The target is the antibiotic biosynthesis monooxygenase from the FCB group.

Target sequence: MDQSVYWNLELHIKPEKKDTLQSLIDDMSASTKENEAGTLNYEWQVNEDMTECHIFERYTDSDALMVHLGNFQANFAERFFGILDIKRWQVYGNPNDQVKETLGSMGAQFLGRAGGFSR

Starting minibinder sequence: DDDDDDEKSAEFYIKQLKRMLKSFKRMMKKMKKKGAPPEERQKYAKVFLILYKFTYRKLLEHLKKHQ

Backbone model:
Amino acid sequence: MDQSVYWNLELHIKPEKKDTLQSLIDDMSASTKENEAGTLNYEWQVNEDMTECHIFERYTDSDALMVHLGNFQANFAERFFGILDIKRWQVYGNPNDQVKETLGSMGAQFLGRAGGFSR
Amino acid sequence: DDDDDDEKSAEFYIKQLKRMLKSFKRMMKKMKKKGAPPEERQKYAKVFLILYKFTYRKLLEHLKKHQ
Repeated sequence: MDQSVYWNLELHIKPEKKDTLQSLIDDMSASTKENEAGTLNYEWQVNEDMTECHIFERYTDSDALMVHLGNFQANFAERFFGILDIKRWQVYGNPNDQVKETLGSMGAQFLGRAGGFSR
Repeated sequence: DDDDDDEKSAEFYIKQLKRMLKSFKRMMKKMKKKGAPPEERQKYAKVFLILYKFTYRKLLEHLKKHQ
């Protein structure tokens, strides 16, 4: 729990590509479920008019996240960015320096833990 | 758990490294065609290298477990 890295990625759906989004969701979800025991949550949400997409992602630790990023880069990045644009990306939890460097280079912001609890 | 699954995992990482390199080359070509600034291409290359090295280390760790 202390080592987890998580966020709710906010994305804009390219209007001309919205009919292709569901197949991407299905393919990425199936691949992640099959190959990534360390990806604990991978939950896609879209609004009613299919203009906005959110992905809640929770990883056991930084290594699990690096595995996911490798899979994403290898298999999905071109399709993903052909359909979606990152609107807001704020990372929580306990990312290590390697994750901070990698995700920071991709435009992520990092918020440190200030308190609270998780059951 | 199974040694056979671990051997298949090694092949998985080798395939993954090949796919990562293919995807990287294609994306770099696309960025260059679009006139992406050198700084943007360098950032992508740096991210790729970090991910490639990480995946390569996972392969090596997997192979070491079978010594």

All structures and binding effects here are computed rather than measured, so they may be mistaken.

## Candidate 1: Gln16Tyr and Ile50Tyr

In the starting binder, Gln16 on helix 1 hydrogen-bonds to target Asn71, and Ile50 on helix 2 rests against target Gln98 and Glu101. Is changing both to tyrosine favourable or unfavourable for binding?

Result: Strongly unfavourable, by prediction. No reliable bound structure emerges. The bulky rings may crowd the interface, but the two mutations cannot be judged separately.

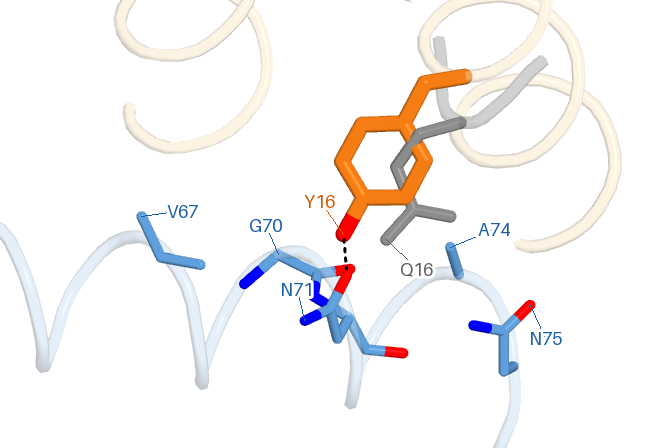
Gln16Tyr near target Val67, Gly70, Asn71, Ala74 and Asn75, with the old side chain gray, the new one orange and target residues blue. Throughout, dashed lines are the polar contacts of just the one model drawn; the text counts only contacts that most of the models share.

## Candidate 2: Phe24Tyr

Binder Phe24, on helix 1, only grazes target Gln73. Is Phe24Tyr an improvement or a regression over the running best?

Result: Neither; it is predicted to perform on par and is not kept. Tyrosine grazes Gln73 too, so its hydroxyl seems to add little. Elsewhere, binder Lys58 gains a salt bridge to target Asp63.

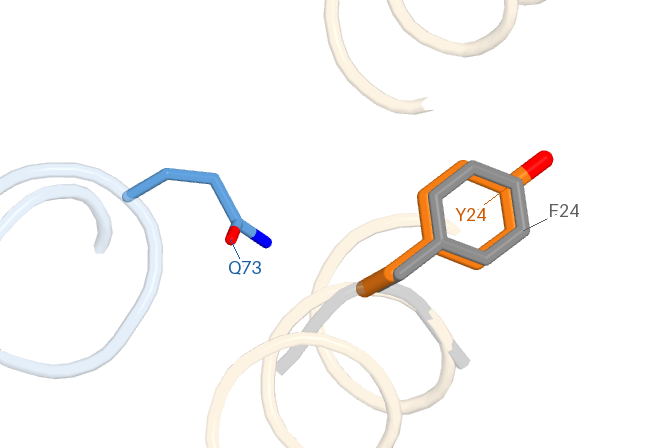
Phe24Tyr beside target Gln73.

## Candidate 3: Tyr44Phe and Phe54Ile

On binder helix 2, Tyr44 hydrogen-bonds to target Gln73, while Phe54 lies against target Asp63, Met66 and Val67. Is binding better after Tyr44Phe and Phe54Ile, or not?

Result: Not; it is predicted to be far worse, with no dependable pose. The pair removes a hydrogen-bonding hydroxyl and an aromatic ring, and either loss could matter.

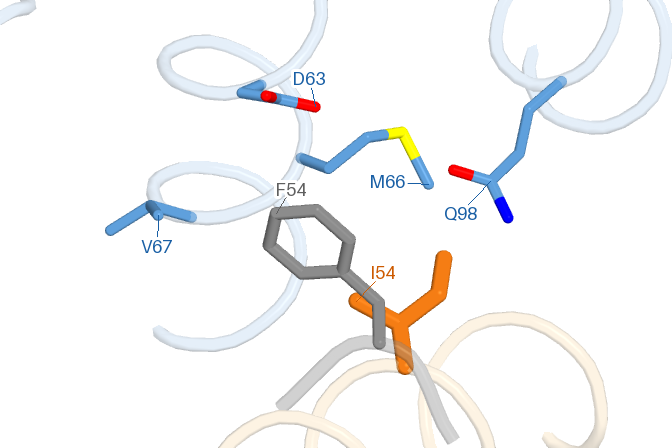
Phe54Ile with target Asp63, Met66, Val67 and Gln98.

## Candidate 4: Phe54Ile

Now only binder Phe54 changes, giving up the ring that covers target Asp63, Met66 and Val67. Would dropping Phe54Ile from the panel mean missing a better binder?

Result: No; predicted binding declines sharply, and the binder cannot be placed with confidence. This mutation is damaging by itself, probably because a short, branched side chain cannot cover the same surface.

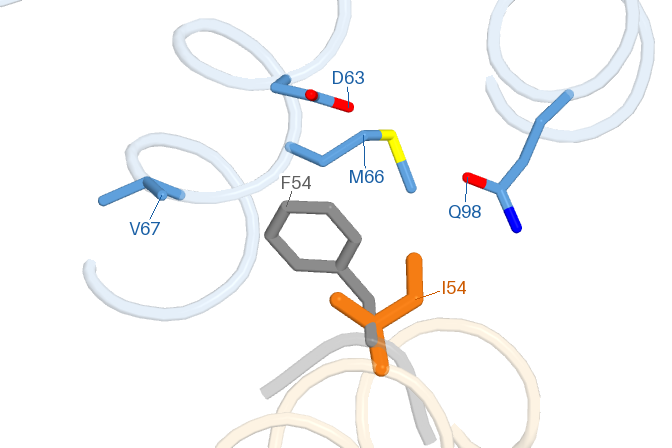
Phe54Ile facing target Asp63, Met66, Val67 and Gln98.

## Candidate 5: Phe54Leu

Leucine branches farther from the backbone than isoleucine, offering another shape to the same three target residues. Is Phe54Leu a gain or a loss for binding?

Result: Seemingly a large loss, in the prediction, again without a trustworthy pose. With both aliphatic replacements faring badly, hydrophobicity alone appears insufficient here.

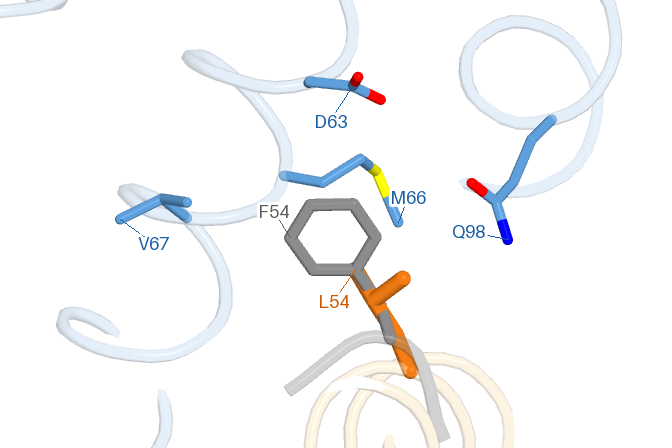
Phe54Leu near target Asp63, Met66, Val67 and Gln98.

## Candidate 6: Met27His and Lys58Asn

Binder Met27, on helix 1, leans on target Glu78, while binder Lys58, on helix 2, has no consistent partner. Are Met27His and Lys58Asn together favourable or unfavourable?

Result: Unfavourable, as modelled, and the bound arrangement is uncertain. Histidine may fit less well than flexible methionine, or asparagine, a poor helix former, may unsettle helix 2.

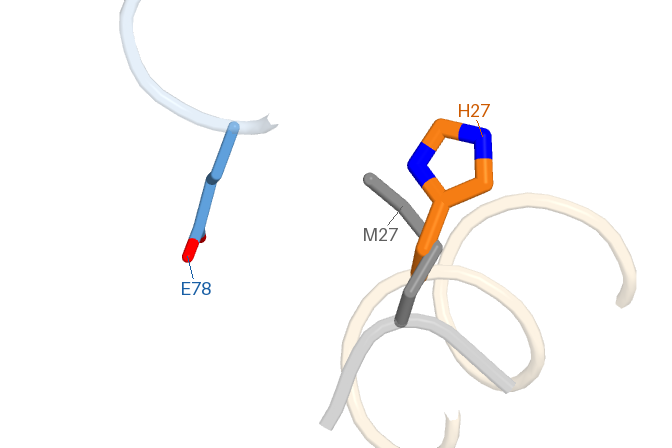
Met27His beside target Glu78.

## Candidate 7: Ser23Leu

Binder Ser23, on helix 1, hydrogen-bonds to the backbone of target Gln73 and sits against target Ala74. Is Ser23Leu an improvement or a regression?

Result: A large predicted regression, with no convincing complex. A serine that reaches the target's backbone implies a tight space. Leucine probably overfills it, and its side chain cannot make the hydrogen bond.

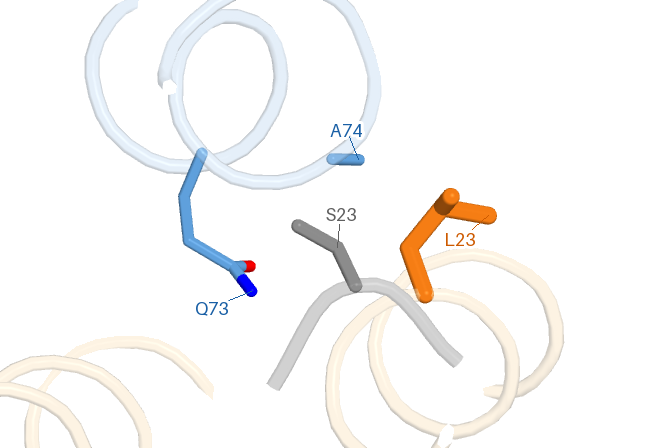
Ser23Leu with target Gln73 and Ala74.

## Candidate 8: Tyr44Glu and Lys46Gly

On binder helix 2, Tyr44 hydrogen-bonds to target Gln73, and Lys46 forms a salt bridge with target Glu101. Is binding better after Tyr44Glu and Lys46Gly, or not?

Result: Not; computed binding is far worse, and no reliable pose is found. Both mutations shift the binder toward negative charge opposite an acidic site, and glycine may also loosen the helix. Their separate shares are unknown.

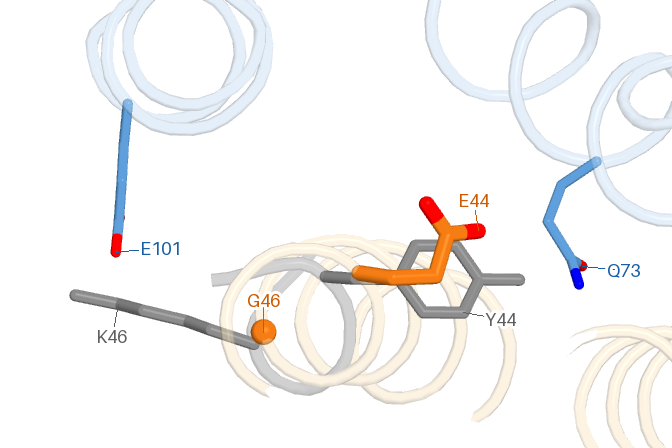
Tyr44Glu and Lys46Gly with target Gln73 and Glu101.

## Candidate 9: Lys30Arg

Binder Lys30, on helix 1, makes a salt bridge with target Glu78. Would leaving out Lys30Arg mean missing a better binder?

Result: No, it is expected to bind about the same, so the starting design remains the running best. Arginine keeps the bridge and also lies against Glu78, while binder Ile50 loses contact with target Gln98. The positive charge is probably what counts.

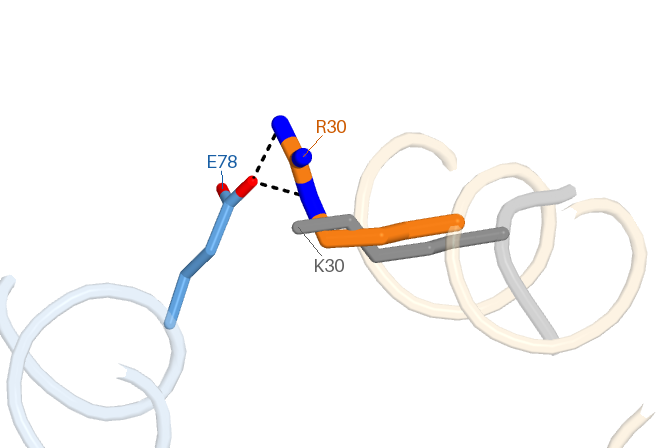
Lys30Arg beside target Glu78.

## Candidate 10: Asp2Ser

Binder Asp2 sits in the acidic stretch opening helix 1 and has no lasting contact with the target. Is Asp2Ser a gain or a loss?

Result: A predicted gain, and it becomes the running best. Ser2 has no lasting contact either, although binder Ile50 now meets target Thr102 and binder Lys58 pairs with target Asp63. That bridge also appears in candidate 2 without benefit, so the contacts offer no clear explanation. Less negative charge may help.

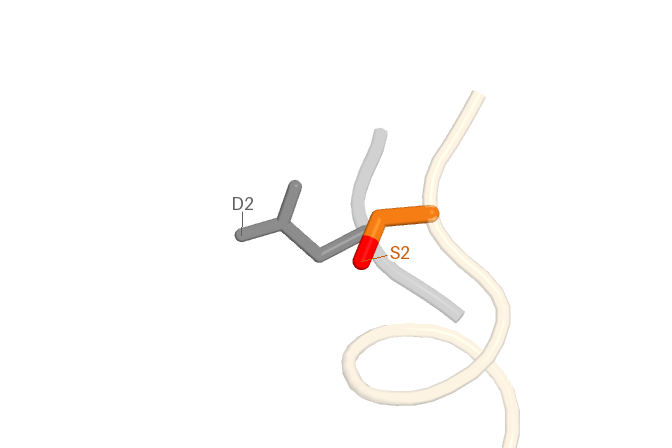
Asp2Ser, with the old binder laid onto the new pose and no target residue close enough to draw.

## Candidate 11: Phe54His

With Ser2 carried forward, binder Phe54 still covers target Asp63, Met66 and Val67. Is Phe54His, which offers a smaller, polar ring, favourable or unfavourable?

Result: Strongly unfavourable for predicted binding. Histidine hydrogen-bonds to Asp63 and stays against Met66, but no longer packs with Val67. The new bond apparently cannot make up for losing a broad, nonpolar ring.

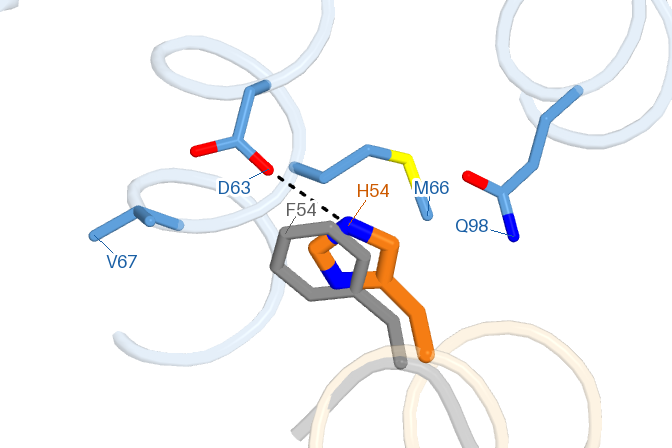
Phe54His among target Asp63, Met66, Val67 and Gln98.

## Candidate 12: Tyr44Arg

Here a flexible, positive side chain replaces the binder tyrosine that hydrogen-bonds to target Gln73. Is Tyr44Arg an improvement or a regression over the running best?

Result: A regression, as computed. Arginine loses that bond and only brushes target Phe81, and binder Met27 no longer rests on target Glu78. The ring may help seat this part of the binder.

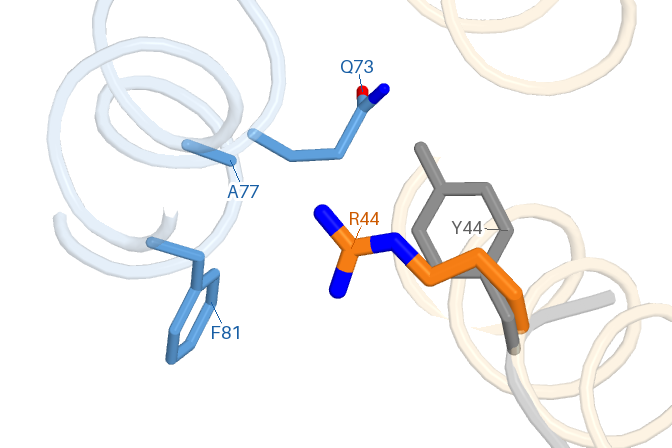
Tyr44Arg near target Gln73, Ala77 and Phe81.

## Candidate 13: Met20Gln and Phe24Tyr

On binder helix 1, Met20 has a backbone hydrogen bond with target Gln73, which Phe24 touches only lightly. Is binding better after Met20Gln and Phe24Tyr, or not?

Result: Better, yes, by prediction, and both mutations join Asp2Ser in the running best. Gln20 keeps the backbone bond, adds a hydrogen bond to Gln73 and nestles against target Gln73 and Ala74. Tyr24 remains peripheral, and binder Tyr44 loses its bond to Gln73.

Glutamine's amide can both donate and accept hydrogen bonds, which suits a glutamine partner. Since Phe24Tyr is neutral in candidate 2, Gln20 is the likelier contributor, though it is not tested alone.

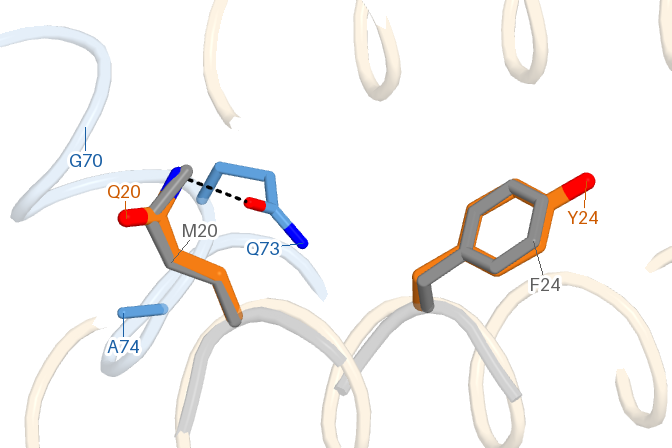
Met20Gln and Phe24Tyr with target Gly70, Gln73 and Ala74.

## Candidate 14: Ser23Lys and Phe48Asp

Binder Ser23 bonds to the backbone of target Gln73 and contacts target Ala74, while binder Phe48, on helix 2, just reaches Gln73. Would skipping Ser23Lys with Phe48Asp mean missing a better binder?

Result: No; modelled binding falls steeply, leaving no credible pose. Lysine may be too large for position 23, as leucine seems to be, and aspartate may disturb packing between the binder's helices. Either could be responsible.

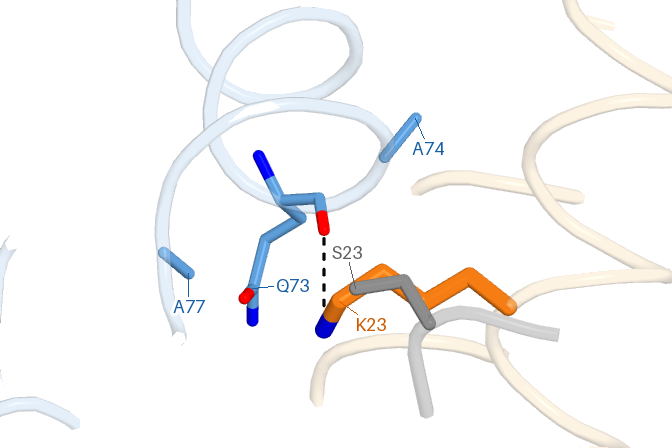
Ser23Lys near target Gln73, Ala74 and Ala77.

## Candidate 15: Lys58Arg

In the running best, binder Lys58 makes only glancing contact with target Asp63. Is Lys58Arg a gain or a loss?

Result: Seemingly a gain in predicted binding, and it is carried forward. Arginine preserves the charge but merely skims target Val67, so the contacts do not explain the improvement.

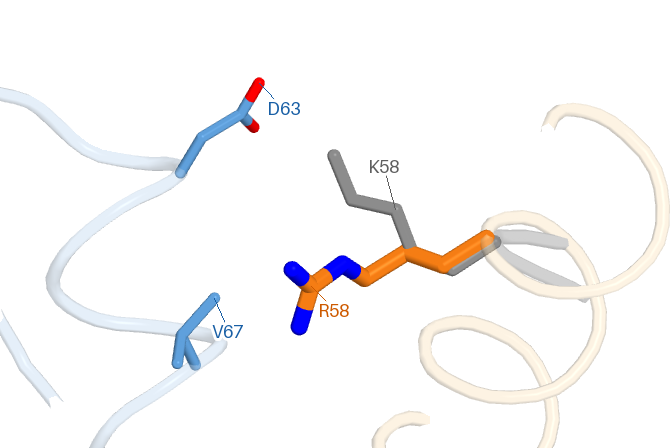
Lys58Arg with target Asp63 and Val67.

## Candidate 16: Gln16Leu

Binder Gln16 still hydrogen-bonds to target Asn71. Is Gln16Leu, which makes this side chain nonpolar, favourable or unfavourable?

Result: Neither; it looks neutral in the prediction and is not kept. Leucine lightly touches target Gly70, Asn71 and Ala74, and binder Ile50 gains contact with target Gln98. The hydrogen bond appears dispensable, at least with a replacement of similar size.

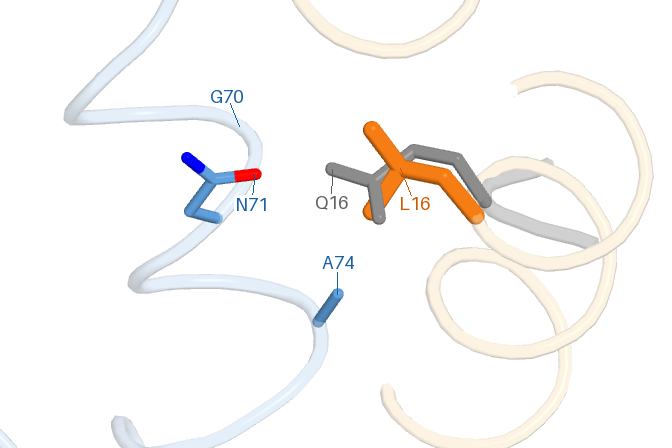
Gln16Leu beside target Gly70, Asn71 and Ala74.

## Candidate 17: Phe12Tyr

Binder Phe12, on helix 1, has no regular target partner. Is Phe12Tyr an improvement or a regression?

Result: Neither; computed binding is on par, and the running best stands. Tyrosine just reaches target Asn35. Binder Ile50 and Leu51 gain packing against target Gln98 and Met66 respectively, while binder Met27 loses it against target Ala77. These shifts may cancel out.

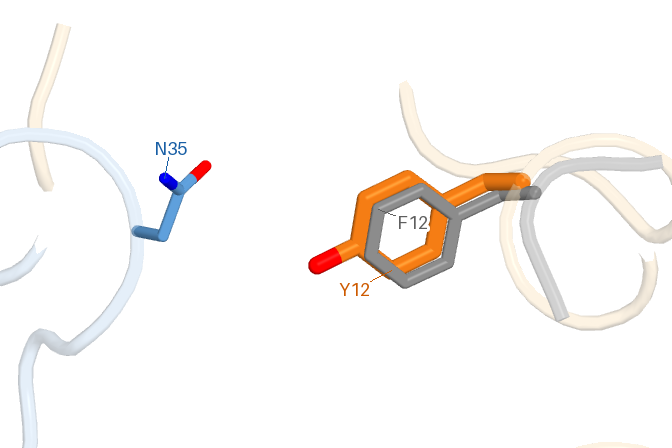
Phe12Tyr near target Asn35.

## Candidate 18: Leu63Ile

Binder Leu63 lies toward the end of helix 2, with no persistent target contact. Is binding better after Leu63Ile, or not?

Result: Not better; it is predicted to be about unchanged, and leucine stays. Isoleucine does not engage the target either, which probably explains why this conservative swap matters so little.

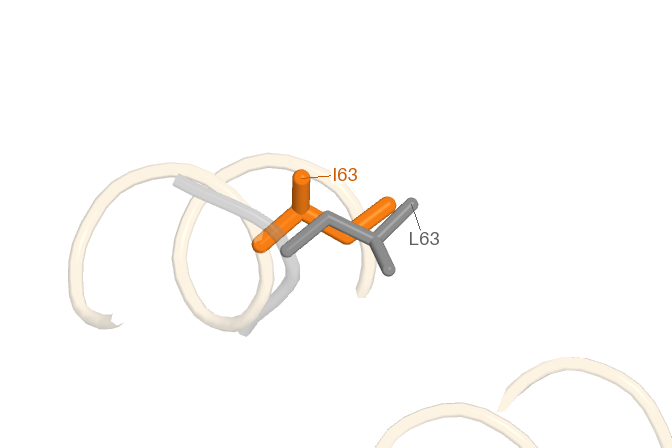
Leu63Ile, with no target residue near enough to draw.

## What this target wants from a binder

The overall best design carries Asp2Ser, Met20Gln, Phe24Tyr and Lys58Arg. It is predicted to bind far better than the start, with a confidently modelled interface.

Final sequence: DSDDDDEKSAEFYIKQLKRQLKSYKRMMKKMKKKGAPPEERQKYAKVFLILYKFTYRRLLEHLKKHQ

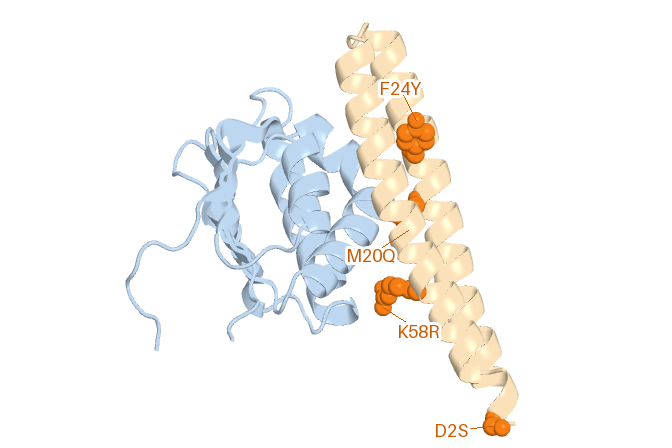
The whole final complex, with the target pale blue, the binder pale orange and side chains that differ from the start as orange spheres.

On binder helix 2, the predictions favour phenylalanine at position 54, spread over target Asp63, Met66 and Val67. Other nonpolar binder residues extend that surface: Val47 meets target Met106, Ile50 meets target Glu101, and Leu51 meets target Leu69 and Gln73. Binder Lys46 supplies a positive partner for Glu101.

On helix 1, they favour hydrogen bonding around target Gln73 and Ala74, with a small serine at position 23 and glutamine at 20, introduced alongside Tyr24. Binder Arg26 and Lys30 pair with target Glu78, and arginine serves about equally at 30. Binder Met27 lies against target Ala77 and Glu78, while position 16 accepts glutamine or leucine. Serine at 2 and arginine at 58 are also favoured, for reasons the contacts leave open.

The predictions argue against isoleucine, leucine or histidine at 54, bulk at 23 and arginine at 44. On the weaker evidence of paired mutations, they also discourage tyrosines at 16 and 50, histidine at 27 with asparagine at 58, and new acidic residues or glycine in the target-facing stretch of helix 2.